# Minibinder variants against glutaconyl-CoA decarboxylase subunit gamma

Target, glutaconyl-CoA decarboxylase subunit gamma: MSTNYHATVNGSFDFRIDSKAIKDFDVVAVNSITSHVLHQNASYHTEILSSNFNQKKYSVQVNGTVYDVVLTDALDALIKAMGFEVGATKQVNAIKAPMPGLILEISVSVGQTVKENDSLLILEAMKMENNFLSPRDGIIKSISVNKGDTVDKGQLLVEFE

Starting minibinder: QRFSRRESVVLLSAARQVRKEFRARVAKQTPQESVINLLMFLRRFFVVDRRGRIHPKPDLTPRQRRLRRAAIRVARAIVQEAAEEERERRRQ

Backbone model:
Amino acid sequence: MSTNYHATVNGSFDFRIDSKAIKDFDVVAVNSITSHVLHQNASYHTEILSSNFNQKKYSVQVNGTVYDVVLTDALDALIKAMGFEVGATKQVNAIKAPMPGLILEISVSVGQTVKENDSLLILEAMKMENNFLSPRDGIIKSISVNKGDTVDKGQLLVEFE
Amino acid sequence: QRFSRRESVVLLSAARQVRKEFRARVAKQTPQESVINLLMFLRRFFVVDRRGRIHPKPDLTPRQRRLRRAAIRVARAIVQEAAEEERERRRQ
């Protein structure tokens, strides 16, 4: 099964990318973030300037020009469909821990305006850093944890107004 | 004209980086751990017990249950693809 992506660049255009095109991409890595690309008989210098794996948001420099790319896949579409169907993301007033873990980072402040899919905090669980994204647009009413706290399943983390 | 050469390079570079980072994550975990991490956005539709097993919350509608099953199936497929890609990379 091949994974397909949809992508926007600089907030516009909807492009479709399949796994085969990624595999066939003619790239010579210079290091973990910089590459030399040969594509359709033209040569490019590419660099990943920033990455947010959990949101699939990337800044890519190609021959000196910076592009902001957002990718989505079939799982992202299903998550959106589940939220849209029940409207539950618009009705969520609290974020609770789905499992025990350690709070590594809190990315928001009380009173901050957030949009759906903005990063709220990072929970270390199951040997991974798990980025908790906002399920809705809203304003942060309270934050019930601090960096370094251990949390239990069901423990309140964040509330929206 | 949906893709210029430059647009293709931009998009493929980002997609390649996503795949690279995902392979590295999958290599550090069991398949089940990787699936759970992909499903974190659905946390209101499941709970995870202390052994890592995924259980539905009891109040799901039949439609929610179908979508949750589909999401689990897609997540497993994504993890399997990344694991296979990582094995191929290691052989090179």

All structures and binding effects here are inferred by computation, not measured.

## The loop after helix 2 and the face of helix 1

Problem: Determine whether the binder's F41P variant retains, exceeds, or falls short of the predicted binding of the starting design.

Solution: It exceeds it, and becomes the current lead. In this loop, phenylalanine touches target I79 and L133, whereas proline keeps only I79. Binder R25 and Q29 also lose contact with target M128, and Q29 gives up a hydrogen bond. These losses do not explain the gain, but proline restricts the backbone and may steady a useful loop shape.

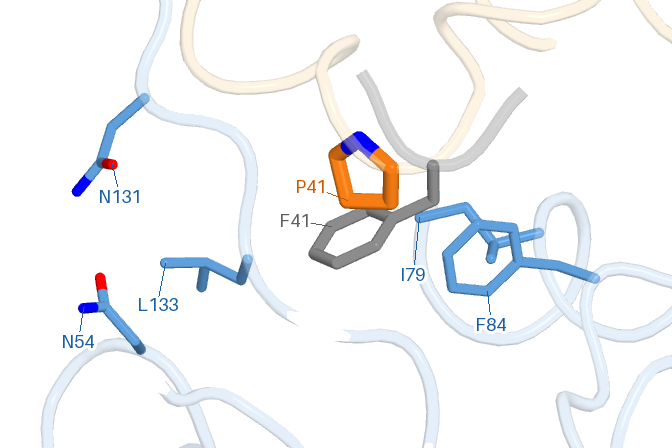
F41P near target I79, F84 and L133, with the old side chain gray, the new one orange and target residues blue. Dashes in these pictures mark polar contacts in a single prediction; the text follows the consensus of the predictions, so the two can differ.

Problem: Is F22L an upgrade over the current lead for binding?

Solution: Yes, it is a predicted upgrade, and it joins F41P in the lead. Both side chains rest against target F53 from helix 1. Elsewhere, binder R19 gains a hydrogen bond to target Y5, and binder I78 replaces L38 against target L75. The smaller leucine may let the helices settle while keeping the hydrophobic contact.

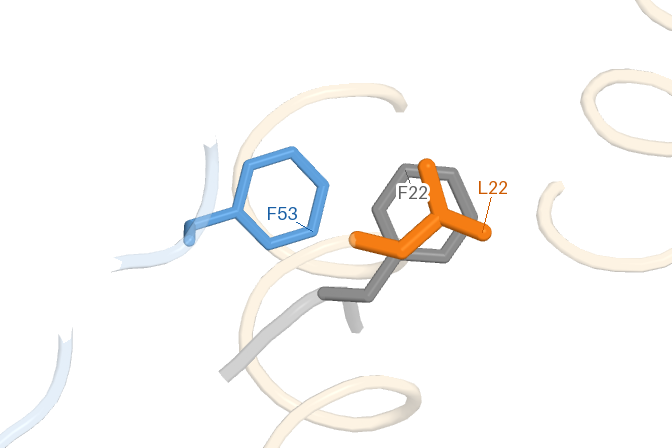
F22L beside target F53.

Problem: What is A15L likely to do to binding?

Solution: Likely nothing, so the lead stands. On helix 1, alanine meets target I17 and I22, and leucine reaches Y5 and S19 as well. However, binder V10, L11 and V18 each lose some contact, so the extra bulk may simply redistribute the packing.

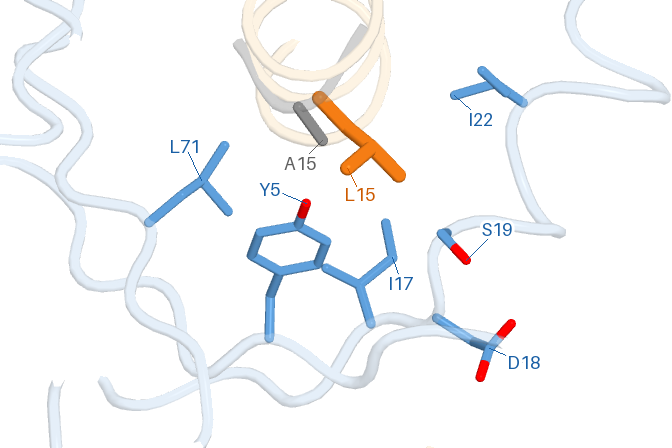
A15L among target Y5, I17, S19 and I22.

## The helices and the connecting loop

Problem: Is binding preserved, improved, or reduced following R25M + M40F + F45V?

Solution: It is predicted to be reduced, and the candidate is dropped. Binder position 25 on helix 1 loses target F53, position 40 on helix 2 loses target P98, and the shorter valine at loop position 45 keeps target M82 but loses V86. Thinner packing plausibly explains the decline, though no single mutation can be blamed.

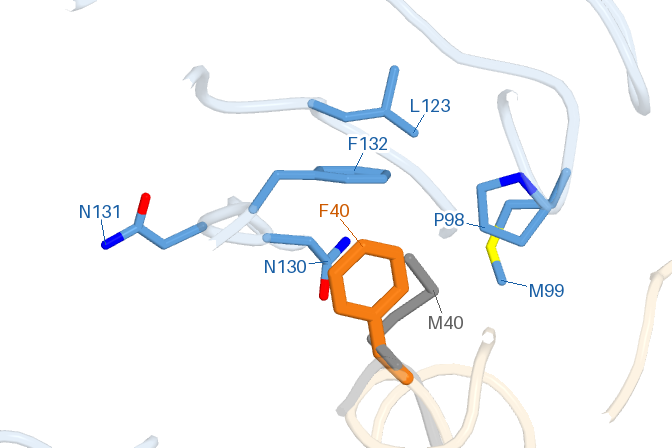
M40F near target P98, M99, N130 and F132.

Problem: Determine whether the L12P variant retains, exceeds, or falls short of the binding of the current lead.

Solution: It falls far short in the prediction and is discarded. Leucine sits against target A21, I22 and F25, while the proline variant cannot be placed reliably on the target. Proline lacks the backbone hydrogen-bond donor that a helix needs, so it probably distorts helix 1 besides removing leucine's hydrophobic surface.

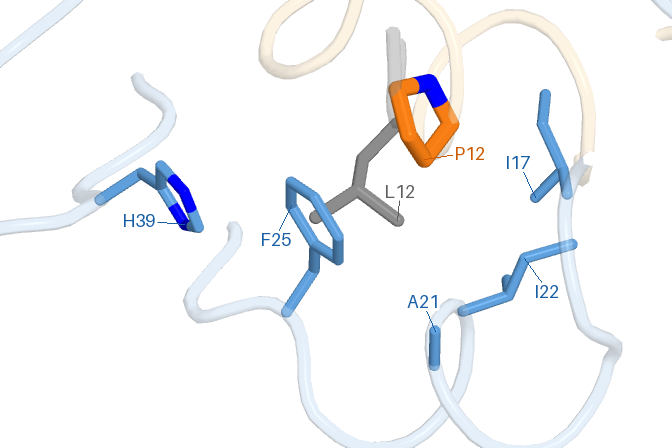
L12P with target A21, I22 and F25.

Problem: Is L42V + R44Y + A71K an upgrade over the current lead?

Solution: No, it is a large predicted downgrade. In the binder's loop, V42 keeps target I79 but loses M82, and Y44 only grazes target L133, where arginine meets V86 and V92. On helix 3, binder position 71 trades target L78 for L75 and I79. A charged lysine may suit that hydrophobic patch poorly, but its effect cannot be separated from the loop changes.

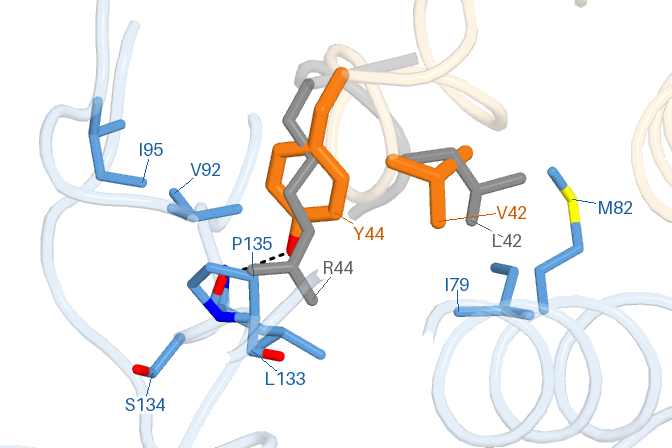
R44Y + L42V near target I79, M82, V92 and L133.

## Along helix 1 and its surroundings

Problem: What is A15M likely to do to binding?

Solution: It is expected to make little difference, so alanine stays. Methionine keeps target I17 and I22 and adds Y5, D18 and S19, while binder L11 loses target V9 and binder V18 loses target K56. As with leucine, there seems to be room for a longer side chain but no net reward.

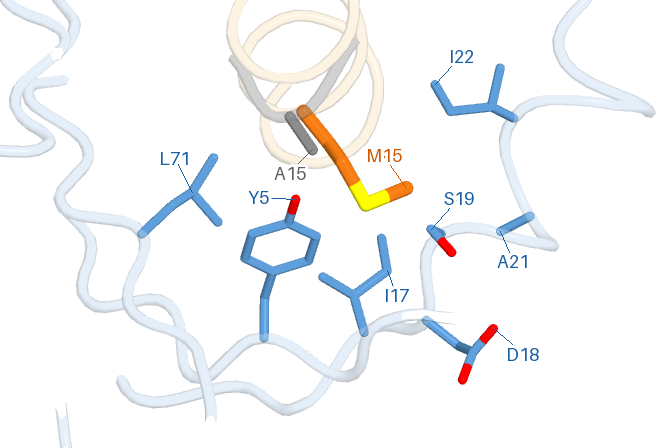
A15M among target Y5, I17, D18, S19 and I22.

Problem: Is binding preserved, improved, or reduced following S13A + R25L + Q29E?

Solution: Modelled binding is reduced, and the lead is unchanged. On helix 1, A13 settles against target F25, which serine only brushes. Binder R25 touches target F53 and M128, and Q29 in the following binder loop also meets M128, but neither replacement holds a stable contact. Those losses may outweigh the gain, although the mutations are not tested separately.

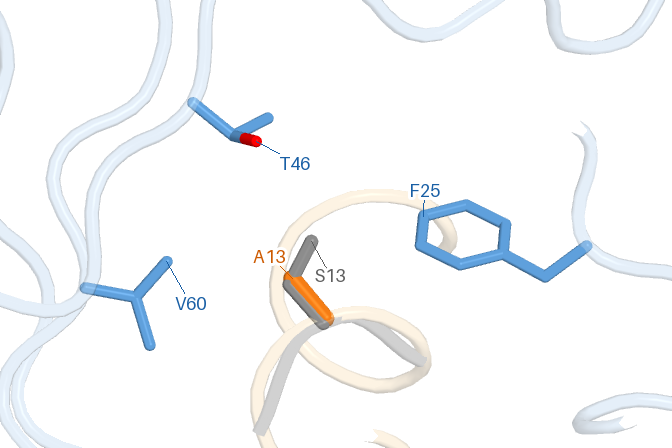
S13A near target F25, T46 and V60.

Problem: Determine whether L11F + L42Q + A71D retains, exceeds, or falls short of the lead's binding.

Solution: It is predicted to fall far short and is set aside. On helix 1, F11 keeps target V9, F15 and I17 and adds A7 and V69. Binder Q42 loses target M82, and binder position 71 shifts from target L78 to L75. Like the candidate containing L42V + A71K, this one thins the loop's packing and puts a charge beside hydrophobic residues. That casts suspicion on positions 42 and 71 without separating them.

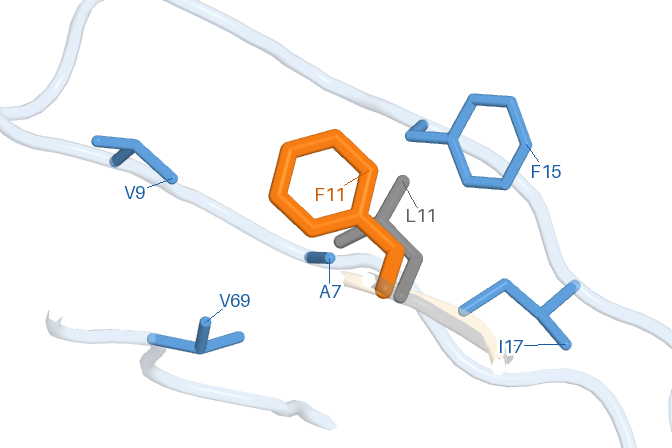
L11F among target A7, V9, F15, I17 and V69.

Problem: Is E7Q + V18H + M40R an upgrade over the current lead?

Solution: No, it is a sideways move in predicted binding and is not kept. On helix 1, H18 retains valine's contacts with target Y5, K56, Y58 and L71, adds F53, and hydrogen-bonds to Y58. Binder Q7 leaves target F15 for M128 and E129, bonding to the latter's backbone. Binder R40 loses methionine's hold on target P98, M99, N130 and F132. Gains and losses may cancel.

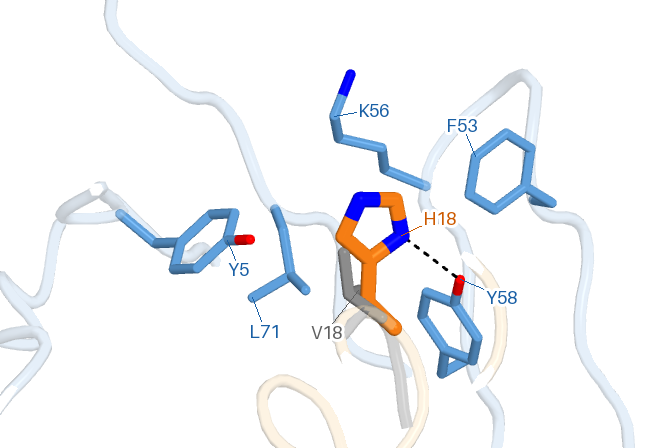
V18H near target Y5, F53 and Y58, with the old binder laid onto the new pose.

## Hydrophobic side chains on helices 3 and 1

Problem: What is L67I likely to do to binding?

Solution: Likely nothing, and leucine stays. From helix 3, leucine contacts target A81 and M82, and isoleucine adds L78 and E85. Other contacts slip, including binder R44 with target V86. The two equally sized hydrophobic side chains appear interchangeable here.

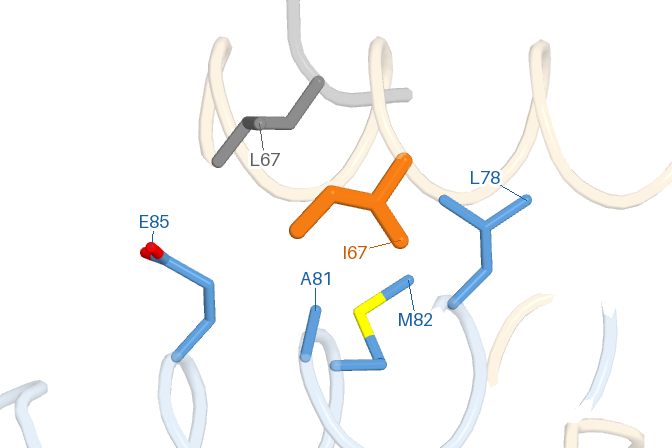
L67I beside target L78, A81, M82 and E85.

Problem: Is binding preserved, improved, or reduced following L11V?

Solution: It is predicted to be preserved, which leaves the lead as it is. Valine keeps target F15 and I17 and exchanges V9 for A7. This hydrophobic surface seems to accept a smaller side chain from helix 1.

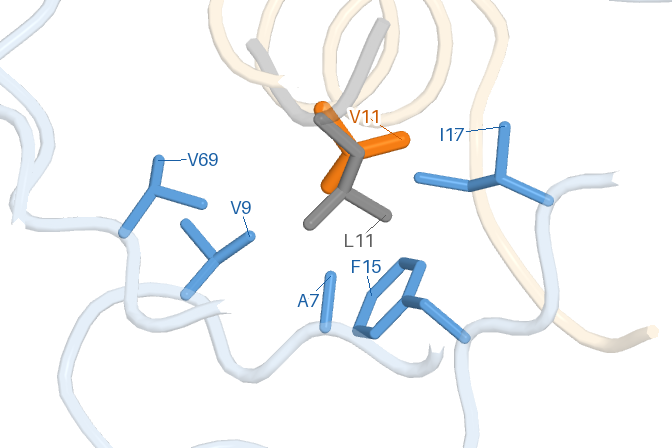
L11V among target A7, V9, F15 and I17.

## The target's aromatic residues and nearby surfaces

Problem: Determine whether F3P + V18H + R68L retains, exceeds, or falls short of the lead's binding.

Solution: It exceeds it in the prediction, and all three mutations enter the lead. In the binder's opening loop, P3 meets target F15, where phenylalanine has no lasting contact. Binder H18 again adds target F53 and a hydrogen bond to Y58, as suits a ring with polar nitrogens. Position 68 on helix 3 only skims target M82 before and after. The contacts point toward P3 and H18, but neither is isolated, and the earlier V18H combination shows no gain.

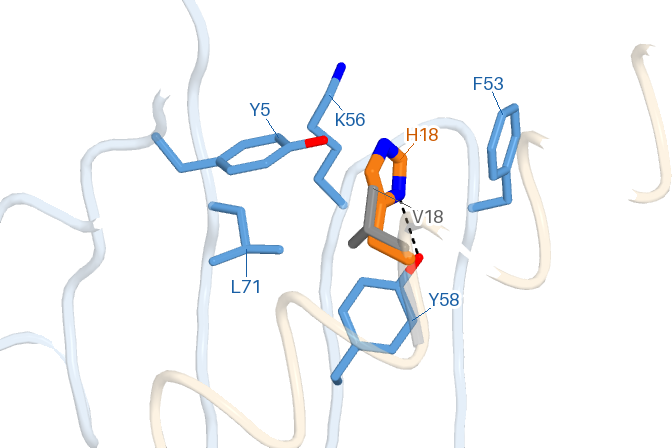
V18H among target F53, K56, Y58 and L71, with the old binder overlaid on the new pose.

Problem: Is L12M + L38Y + A70M an upgrade over the current lead?

Solution: No, it is a computed downgrade. Binder M12 keeps target A21, I22 and F25, and binder M70 keeps target L78. On helix 2, leucine hardly reaches target L75, whereas Y38 lies against target F53 and L75 and hydrogen-bonds to D73. These contacts do not explain the decline. Binder R16 does lose target F25, and binder I78 loses target L75, so the added bulk may displace other side chains.

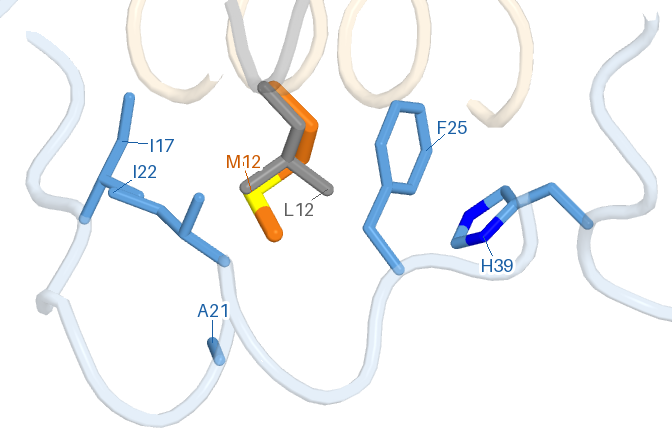
L12M near target A21, I22 and F25.

Problem: What is F45M likely to do to binding?

Solution: No real change is predicted, so phenylalanine stays. From the loop it touches target M82 and V86, while methionine meets F84 instead. One hydrophobic arrangement apparently substitutes for another.

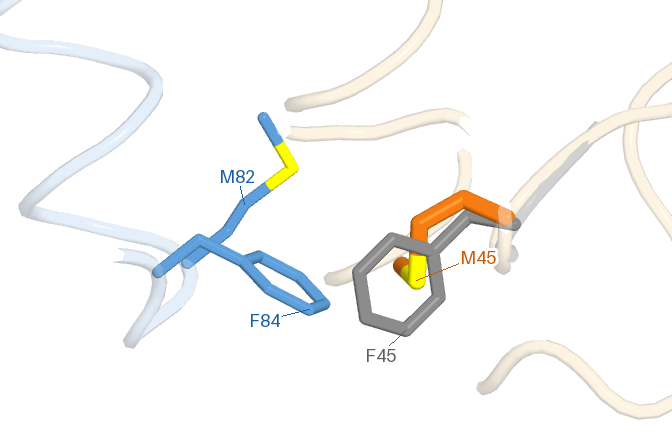
F45M near target M82 and F84, with the old binder laid onto the new pose.

Problem: Is binding preserved, improved, or reduced following H18W?

Solution: Predicted binding is reduced, and histidine stays. Tryptophan still contacts target Y5, F53, K56 and Y58, but loses L71 and swaps the hydrogen bond to Y58 for one to the backbone of F53. Binder A15 and R16 also lose target I17 and F25, respectively. The larger ring may shift helix 1 into a poorer fit.

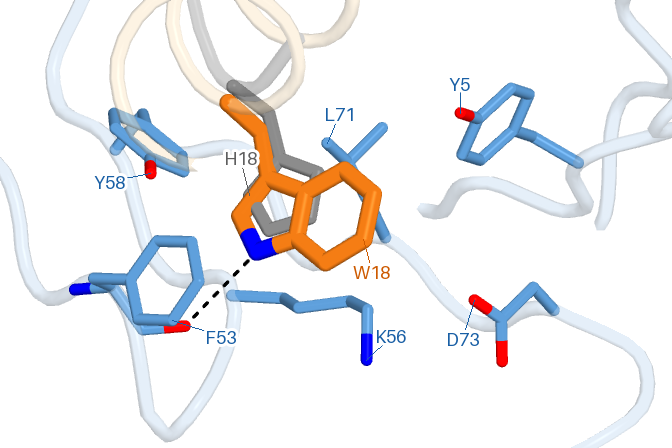
H18W among target Y5, F53, Y58 and L71, with the old binder overlaid on the new pose.

## The whole interface

The best design carries F3P + V18H + F22L + F41P + R68L. Its predicted binding is far better than that of the start, and its interface is modelled with confidence.

Final minibinder: QRPSRRESVVLLSAARQHRKELRARVAKQTPQESVINLLMPLRRFFVVDRRGRIHPKPDLTPRQRRLLRAAIRVARAIVQEAAEEERERRRQ

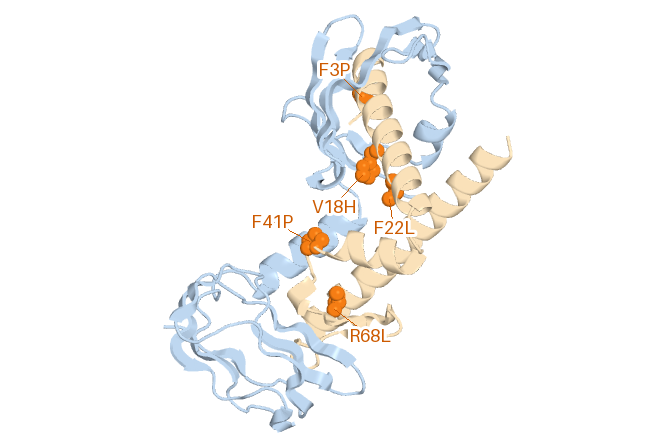
The final complex, with the target pale blue, the binder pale orange and side chains that differ from the start as orange spheres.

The predictions favor a binder whose helix 1 carries most of the interface. Its hydrophobic V9, V10, L11 and L12 cover a surface that includes target F15, I17, I22, F25 and V62. Farther along, binder H18 and E21 hydrogen-bond to target Y58. Moderate size suits the area around target F53, with histidine favored over tryptophan at binder position 18 and leucine over phenylalanine at 22. Alanine suffices at 15, and valine is tolerated at 11.

The binder's loop after helix 2 and its helix 3 cover target L75, L78, I79 and M82. Here the predictions favor proline at binder position 41, phenylalanine or methionine at 45, and leucine or isoleucine at 67. Combined mutations suggest, less firmly, keeping binder R25, L42 and a small, uncharged residue at 71. The clearest single changes to avoid are proline at 12, inside helix 1, and tryptophan at 18.